# Fitting a nanobody to an Achromobacter ferric siderophore reductase domain protein

The nanobody covers a surface of helices and adjoining loops on its target, a ferric siderophore reductase C-terminal domain-containing protein from Achromobacter.

Target sequence: MSGGERYPEAGPHYLALRCWGLLIWQPVYLSVIAAHRSAIVPDLSSMTQPVPDDGFIIGYTLDRHEPLRACLRQRMQAAAAQLRNICATFYRELTQVLRVSPRAAESMQADCVLYALLAARHDDSAAANDEARRQATEWMDLLGLQGRSGYLTWQRASLPVIAVDRQVCCHYFRRRDGDYCSTCPKLDLAERIARIDAESAVPA

Starting nanobody: QVQLQESGGGLVQPGGSLRLSCAASGTHAGYAAFGWYRQAPGKERELVASIVWLENKMYAESVEGRFTISRDNVKNTLYLQMNSLKPEDTAMYYCRDGWHFSWGQGTQVTVSS

The two are predicted to dock like this:
């Protein structure tokens, strides 16, 4: 696990959560984005995710196949069933070597789906954000992750803002170069909003 | 399709600071994976910093402690804060969207006395 080798001071919780996030994000993003932005859902059963020494996982391989072509409801159902299977397999394999509580794993999976839904939006409008919120409820039901995550919304100078309301700390603050992430549940709501707004400020 | 536009490069003295920005438009690629790369004359493009979903940040050893990658998921904008700049940091800097395999046009950073 190259991340743990680079930042041993962050401890085993950081390593475990980082590994979990790196395992699940590409399958989740592929499934959710395909379901909402195309007429198909890919079959990820042949998927591989190379893990370079630096731990920067970008890319995957997938065998040629005929993806499911269906209506939105059927695409979401098929994608959710596939994700439940893939994520359960990854969780069992990961917990043979690292400790991740089921609640933390589920909350991070839910967070990941909600981020993927934001990536699947057609634009950044309030209407697109409302649609993402509606779809999140259905995805959480299909995945059995109800209550494990949600969205926050507010206005910044008349611009609509949406962010994932995470429940589990990623422990990034334990790295020698780390701080609380802007969505960290250890921060109160006002501080999270202030940090998110500050990250978006354009230098003069 | 994702369009990337870097900005914030310039001429700076050693020890100075610059903040690079990369604006992503199109399909909200800022939620997947991003990286900053650089290419000095006569050298291959090298990864400088990366950020993957949920604050999974990694840095090249040559810049760790001096550079900070961050992103604004609301605006789909990637940042690279570059402090304590050295002449060796002189290069064309590119952002990359790892999900759509897109590159920006680049922004020049020149560190000279």
């Amino acid at each position: 696990m190259s991340g743990g080798e680079r930042y041993p001071e962050a401890g085993p919780h950081y390593l475990a959560l980082r590994c979990w996030g790196l395992l699940i994000w590409q399958p989740v993003y592929l499934s959710v984005i395909a379901a909402h932005r195309s007429a198909i859902v890919p079959d990820l059963s042949s998927m591989t995710q190379p893990v370079p020494d630096d731990g920067f996982i970008i890319g995957y391989t997938l065998d040629r196949h005929e993806p499911l072509r269906a209506c939105l409801r059927q695409r979401m159902q098929a994608a959710a069933a596939q994700l439940r299977n893939i994520c359960a397999t990854f969780y069992r394999e990961l917990t043979q070597v690292l400790r991740v509580s089921p609640r933390a794993a589920e909350s991070m999976q839910a967070d990941c789906v909600l981020y993927a839904l934001l990536a699947a939006r057609h634009d950044d409008s309030a209407a697109a954000n409302d649609e993402a919120r509606r779809q999140a409820t259905e995805w959480m039901d299909l995945l059995g992750l109800q209550g494990r995550s949600g969205y926050l919304t507010w206005q910044r100078a008349s611009l609509p803002v949406i962010a994932v309301d995470r429940q589990v700390c990623c422990h990034y603050f334990r790295r020698r170069d780390g701080d609380y992430c802007s969505t960290c549940p250890k921060l109160d709501l006002a501080e999270r909003i202030a940090r998110i707004d500050a990250e978006s400020a354009v230098p003069a | 399709q994702v369009q990337l536009q870097e900005s914030g490069g310039g001429l700076v003295q050693p020890g100075g600071s610059l903040r690079l920005s990369c604006a992503a438009s199109g399909t909200h690629a800022g939620y997947a994976a991003f990286g900053w790369y650089r290419q000095a004359p006569g050298k291959e493009r090298e990864l400088v910093a990366s950020i993957v979903w949920l604050e999974n940040k990694m840095y090249a050893e040559s810049v760790e402690g001096r550079f900070t990658i961050s992103r604004d998921n609301v605006k789909n904008t990637l940042y690279l804060q570059m402090n304590s700049l050295k002449p060796e940091d002189t290069a064309m800097y590119y952002c990359r969207d790892g999900w759509h395999f897109s590159w920006g046009q680049g922004t020049q950073v020149t560190v000279s006395s």

All structures and outcomes here come from computation, and none has been measured. Numbering runs sequentially along each chain, without an antibody scheme. Each mutant is compared with the working design, the best so far, and every swap is in the binder.

## Mutant 1

Problem: In CDR3, G98 grazes target I58, while W99 rests against target W25, Y29, L30 and I33. What do G98→F and W99→L do?

Solution: Predicted binding is improved, and both swaps enter the working design. The binder shifts, with F98 meeting target W25 and I58, and L99 keeping target Y29 and L30. Redistributing bulk may suit this hydrophobic patch, though neither swap is tested alone.

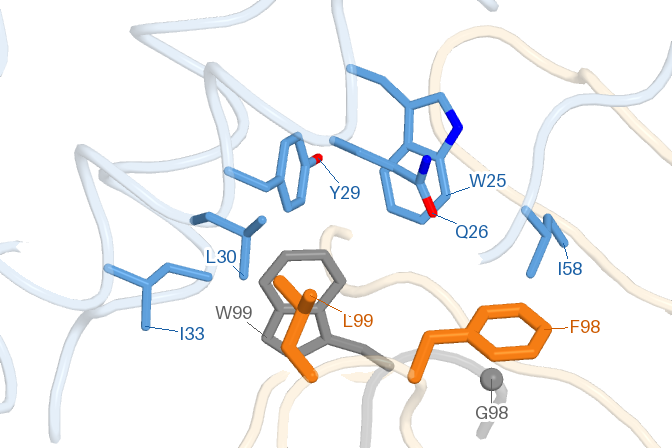
G98→F and W99→L near target W25, Y29, L30 and I58, with old side chains gray, new ones orange and target residues blue. In every panel, a dashed line is a polar contact in that particular model; the discussion ignores those that don't recur across predictions.

## Mutant 2

Problem: W53 in CDR2 nestles among target G21, I24, W25, Y29, M108, D111, C112 and Y115, hydrogen-bonding to the G21 backbone. How does W53→F fare?

Solution: Predicted binding is essentially unchanged, and W53 stays. Phenylalanine gives up the hydrogen bond and target I24 and Y29, but apparently fills enough of the pocket.

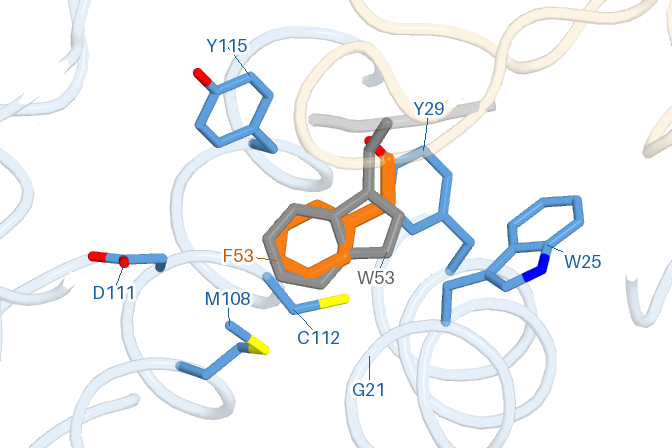
W53→F among target G21, W25, M108 and Y115.

## Mutant 3

Problem: A33 in CDR1 touches target W25. In CDR2, S50 skims target F56 and I58, and W53 fills its pocket. What follows from A33→F, S50→Q and W53→S?

Solution: The trio is predicted to weaken binding greatly and is dropped. The binder cannot be placed reliably. An emptied pocket or crowding by the larger residues could be responsible.

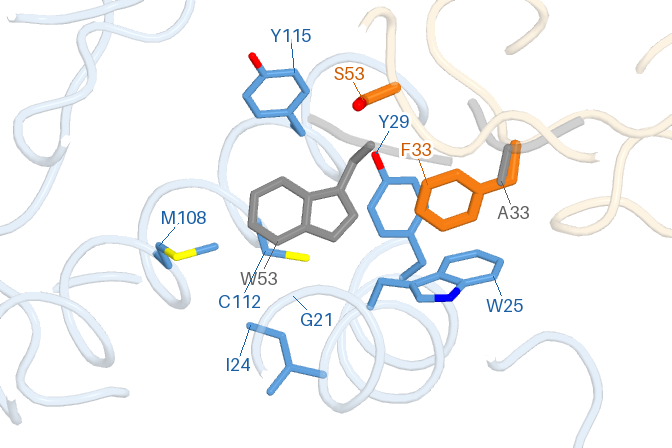
W53→S and A33→F, overlaid on the earlier pose, near target W25, Y29 and Y115.

## Mutant 4

Problem: H28 in CDR1 lies against target R121 and D123, hydrogen-bonding to D124 and the R121 backbone. What does H28→W do?

Solution: It is computed to be unfavorable, so H28 remains. The binder shifts and tryptophan finds no lasting contact, suggesting that this charged loop needs a polar partner.

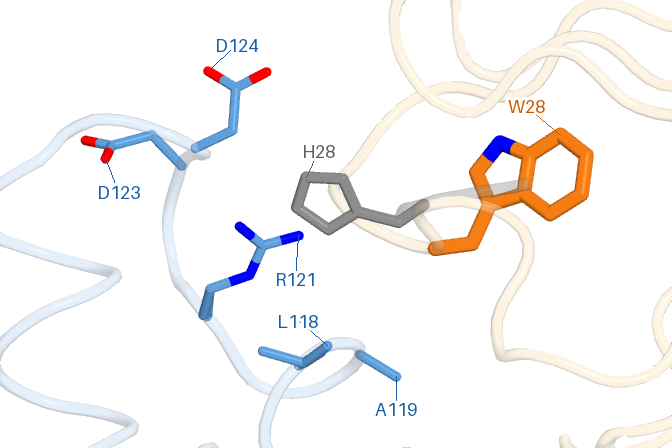
H28→W beside target R121, D123 and D124.

## Mutant 5

Problem: Y31 in CDR1 contacts target Y115, L118 and A119, and its backbone bonds to target Y29. F98 touches target W25 and I58. How do Y31→K and F98→Y fare?

Solution: Predicted binding is reduced, and neither is kept. K31 loses target Y115 and L118, and Y98 loses target W25. Poorer hydrophobic packing at either site may explain the result.

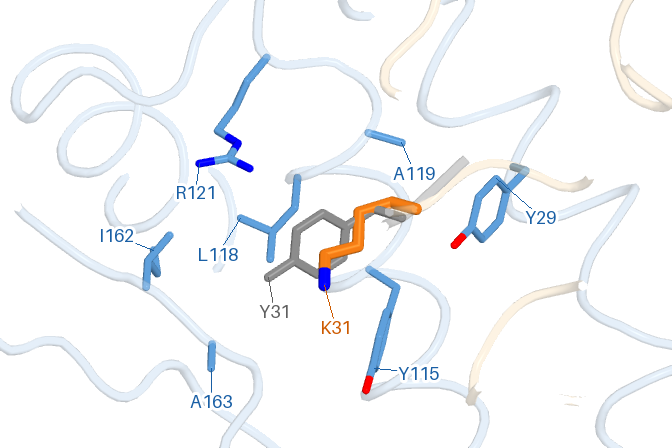
Y31→K near target Y29, Y115, L118 and A119.

## Mutant 6

Problem: In CDR2, V52 meets target W25 and F56, and L54 meets target Y115 and R166. L99 touches target Y29 and L30. What about V52→T, L54→E and L99→P?

Solution: They are predicted to destabilize the complex severely and are discarded. No dependable pose emerges. Added polarity or proline's backbone constraint might be the cause.

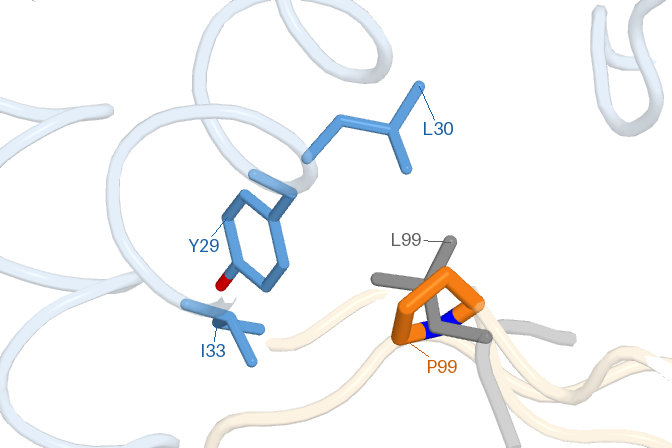
L99→P beside target Y29, L30 and I33.

## Mutant 7

Problem: Y59 in CDR2 brushes target R6, while Y31 and F98 sit as before. What do Y31→F, Y59→Q and F98→Y do?

Solution: The set is computed to be unfavorable and is left behind. F31 preserves the old contacts and Q59 bonds to target R6 and D177. However, Y98 loses target W25, binder H28 loses its bond to the target R121 backbone, and framework E64 loses its salt bridge to target R6. These losses may outweigh the gains.

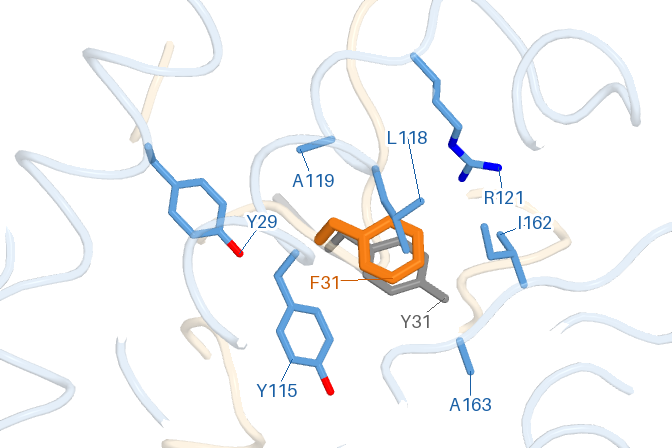
Y31→F near target Y115, L118 and A119.

## Mutant 8

Problem: Y59 has only that glancing contact with target R6. What happens with Y59→K?

Solution: Predicted binding is reduced, so Y59 stays. Lysine also just grazes target R6, so the contacts do not explain the result.

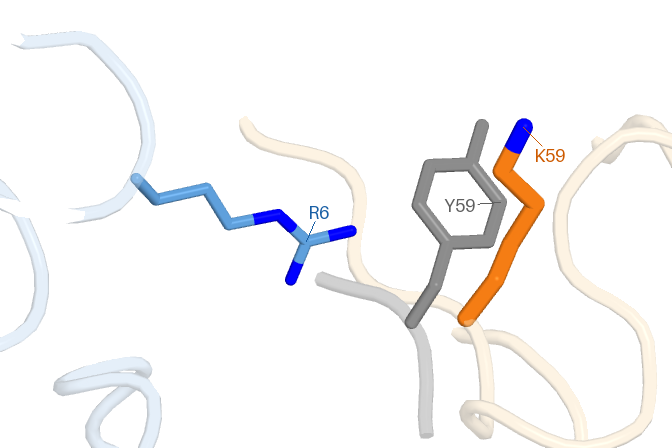
Y59→K beside target R6.

## Mutant 9

Problem: The small A33 sits against target W25. How does A33→E fare?

Solution: This swap is predicted to weaken binding and is dropped. Glutamate gains a hydrogen bond to target Y29, but binder H28, Y31 and W53 each lose one. A larger, charged group probably disturbs their seating.

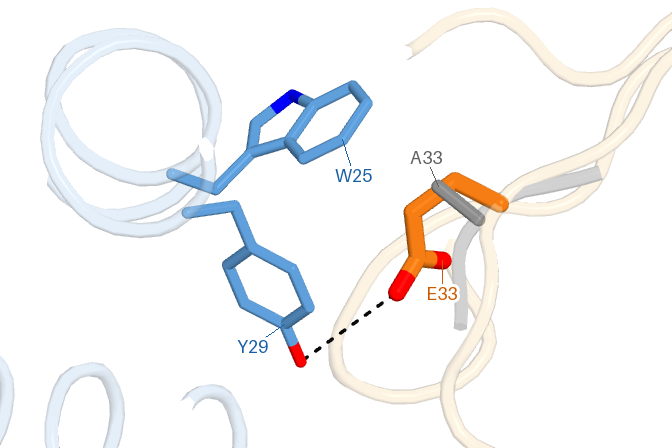
A33→E beside target W25 and Y29.

## Mutant 10

Problem: M58 in CDR2 leans on target F56. What does M58→D do?

Solution: It is predicted to stabilize the complex and joins the working design. Aspartate still touches target F56 and adds salt bridges to target R18 and R175, so complementary charge is the likely reason.

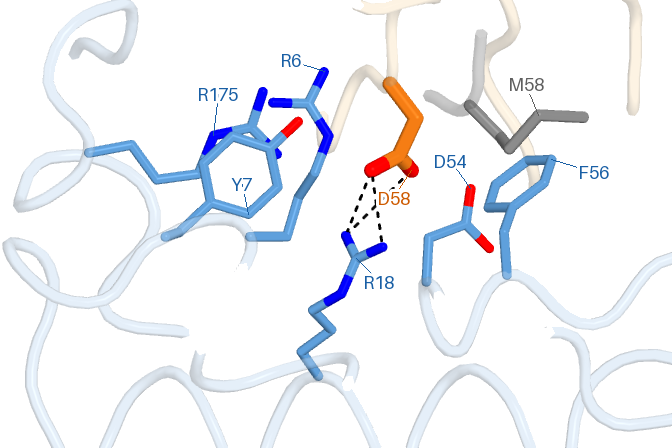
M58→D near target R18, F56 and R175.

## Mutant 11

Problem: H28 now touches and hydrogen-bonds to target R121 and D124. What follows from H28→R?

Solution: Predicted binding is improved, and R28 is carried forward. It rests on target A119 and forms a salt bridge with target D124, which seems to outweigh the like charge of nearby target R121.

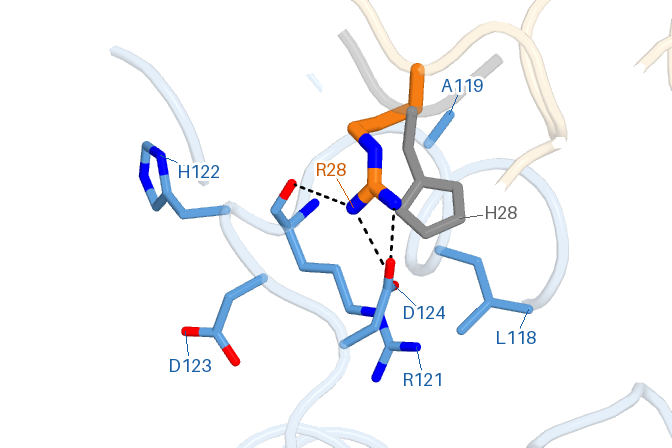
H28→R near target A119, R121 and D124.

## Mutant 12

Problem: R28 pairs with target D124, N56 in CDR2 skims target Y172, and the Y59 backbone now bonds to target R6. What about R28→P, N56→T and Y59→G?

Solution: The combination is computed to be highly unfavorable, and none is kept. G59 retains the backbone bond, but T56 has no stable partner, P28 cannot form the salt bridge, and binder E64 loses its bridges to target R6 and R176. The lost charge pairs probably contribute.

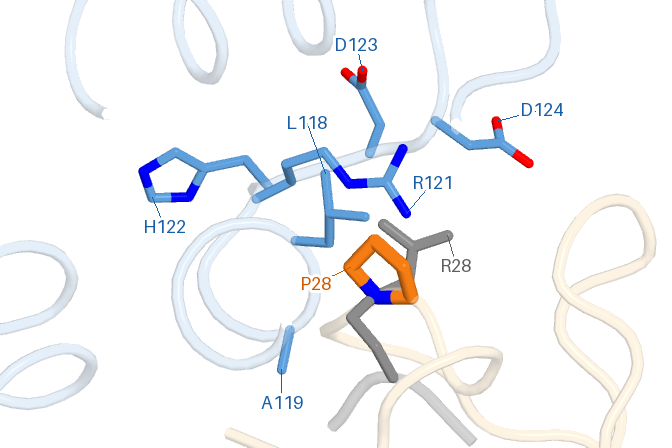
R28→P beside target R121, H122, D123 and D124.

## Mutant 13

Problem: D58 bridges target R18 and R175 and touches target F56. How does D58→V fare?

Solution: Predicted binding is sharply reduced, so D58 stays. Valine keeps the packing without the salt bridges, and binder E64 loses its bridge to target R176. As with methionine, hydrophobic contact appears a poor substitute for charge.

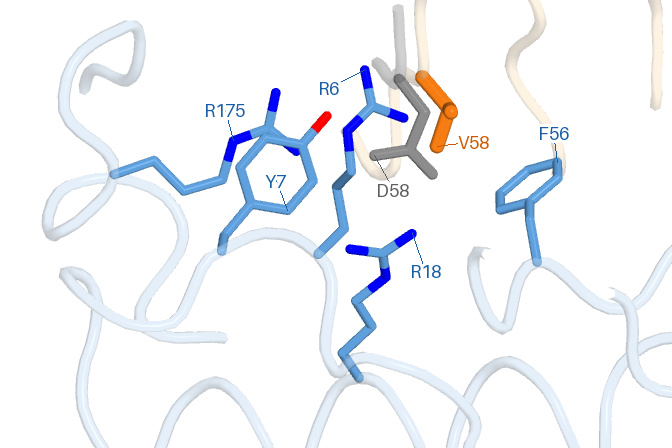
D58→V near target R18, F56 and R175.

## Mutant 14

Problem: V52 contacts target W25 and F56, and L54 contacts target Y115, R166 and C170. What do V52→M and L54→G do?

Solution: Predicted binding is about the same, and the working design stands. M52 keeps both partners. G54 gives up most packing, perhaps offset by binder E55 bonding to the target S182 backbone.

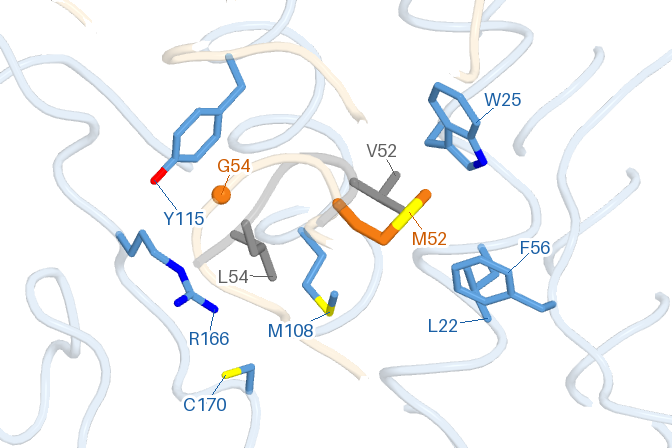
V52→M and L54→G near target W25, F56, Y115 and R166.

## Mutant 15

Problem: F101 in CDR3 lies against target Y60. What happens with F101→W?

Solution: The swap leaves predicted binding roughly unchanged and is not adopted. Tryptophan only brushes target G59 and Y60, so the larger ring seems to add nothing.

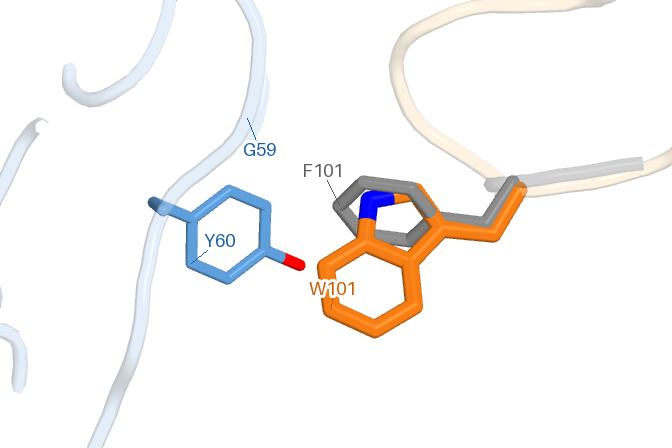
F101→W beside target G59 and Y60.

## Mutant 16

Problem: L54 touches target Y115, R166 and C170, N56 grazes target Y172, and F98 meets target W25 and I58. What about L54→G, N56→E and F98→L?

Solution: Together they are predicted to strengthen binding, and all are kept. E56 forms salt bridges with target R18 and R175 and a hydrogen bond with target Y14, while binder E55 reaches target S182. G54 and L98 both lose packing. The new polar contacts plausibly dominate, though no swap is isolated.

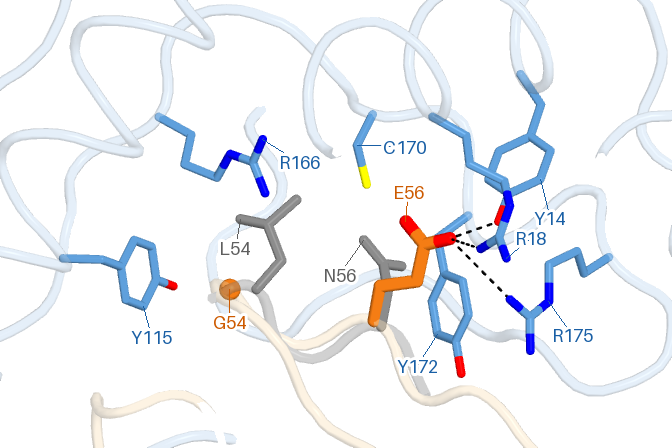
N56→E and L54→G near target Y14, R18, Y115 and R175.

## Mutant 17

Problem: V52 still rests on target W25 and F56. What does V52→F do?

Solution: It is predicted to destabilize the complex, so V52 remains. Phenylalanine trades target W25 for L22, and binder W53 loses its hold on target G21. A rigid ring may crowd a space that flexible methionine could fit.

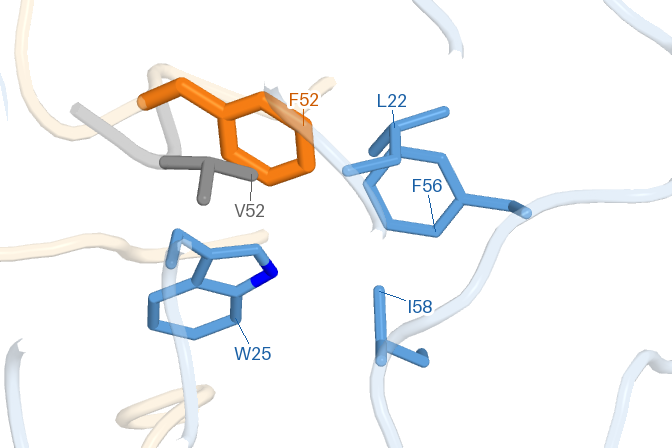
V52→F among target L22, W25 and F56.

## What this target wants

Mutant 16 is the best overall, with predicted binding greatly improved over the start. It carries H28→R, L54→G, N56→E, M58→D, G98→L and W99→L.

Final nanobody: QVQLQESGGGLVQPGGSLRLSCAASGTRAGYAAFGWYRQAPGKERELVASIVWGEEKDYAESVEGRFTISRDNVKNTLYLQMNSLKPEDTAMYYCRDLLHFSWGQGTQVTVSS

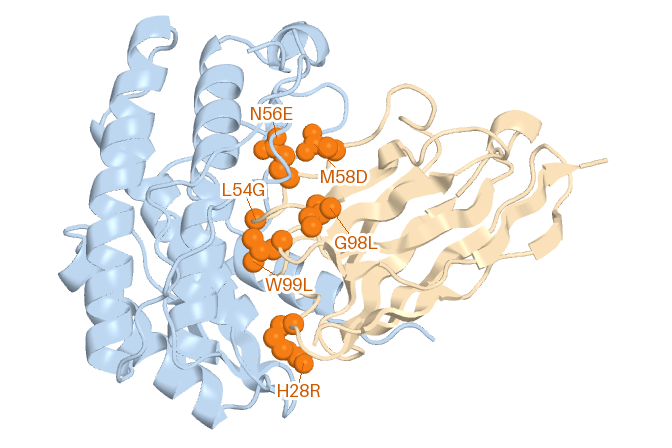
The final complex, with the target pale blue, the binder pale orange and side chains that differ from the start as orange spheres.

The predictions favor matched charges around a hydrophobic center. Acidic binder residues at 56 and 58 face target R18 and R175, with the clearest evidence for D58. Binder R28 pairs with target D124, and binder E64 with target R6 and R176.

In the center, they favor an aromatic ring at binder position 53, either tryptophan or phenylalanine, supported by Y31, compact A33 and V52, and hydrophobic residues at 98 and 99. Glycine is tolerated at 54, at least alongside other swaps.

They argue against tryptophan at binder position 28, glutamate at 33, phenylalanine at 52, a nonpolar residue at 58 and lysine at 59. Serine at 53, tyrosine at 98 and proline at 28 or 99 appear only in unfavorable combinations, so their individual costs remain uncertain.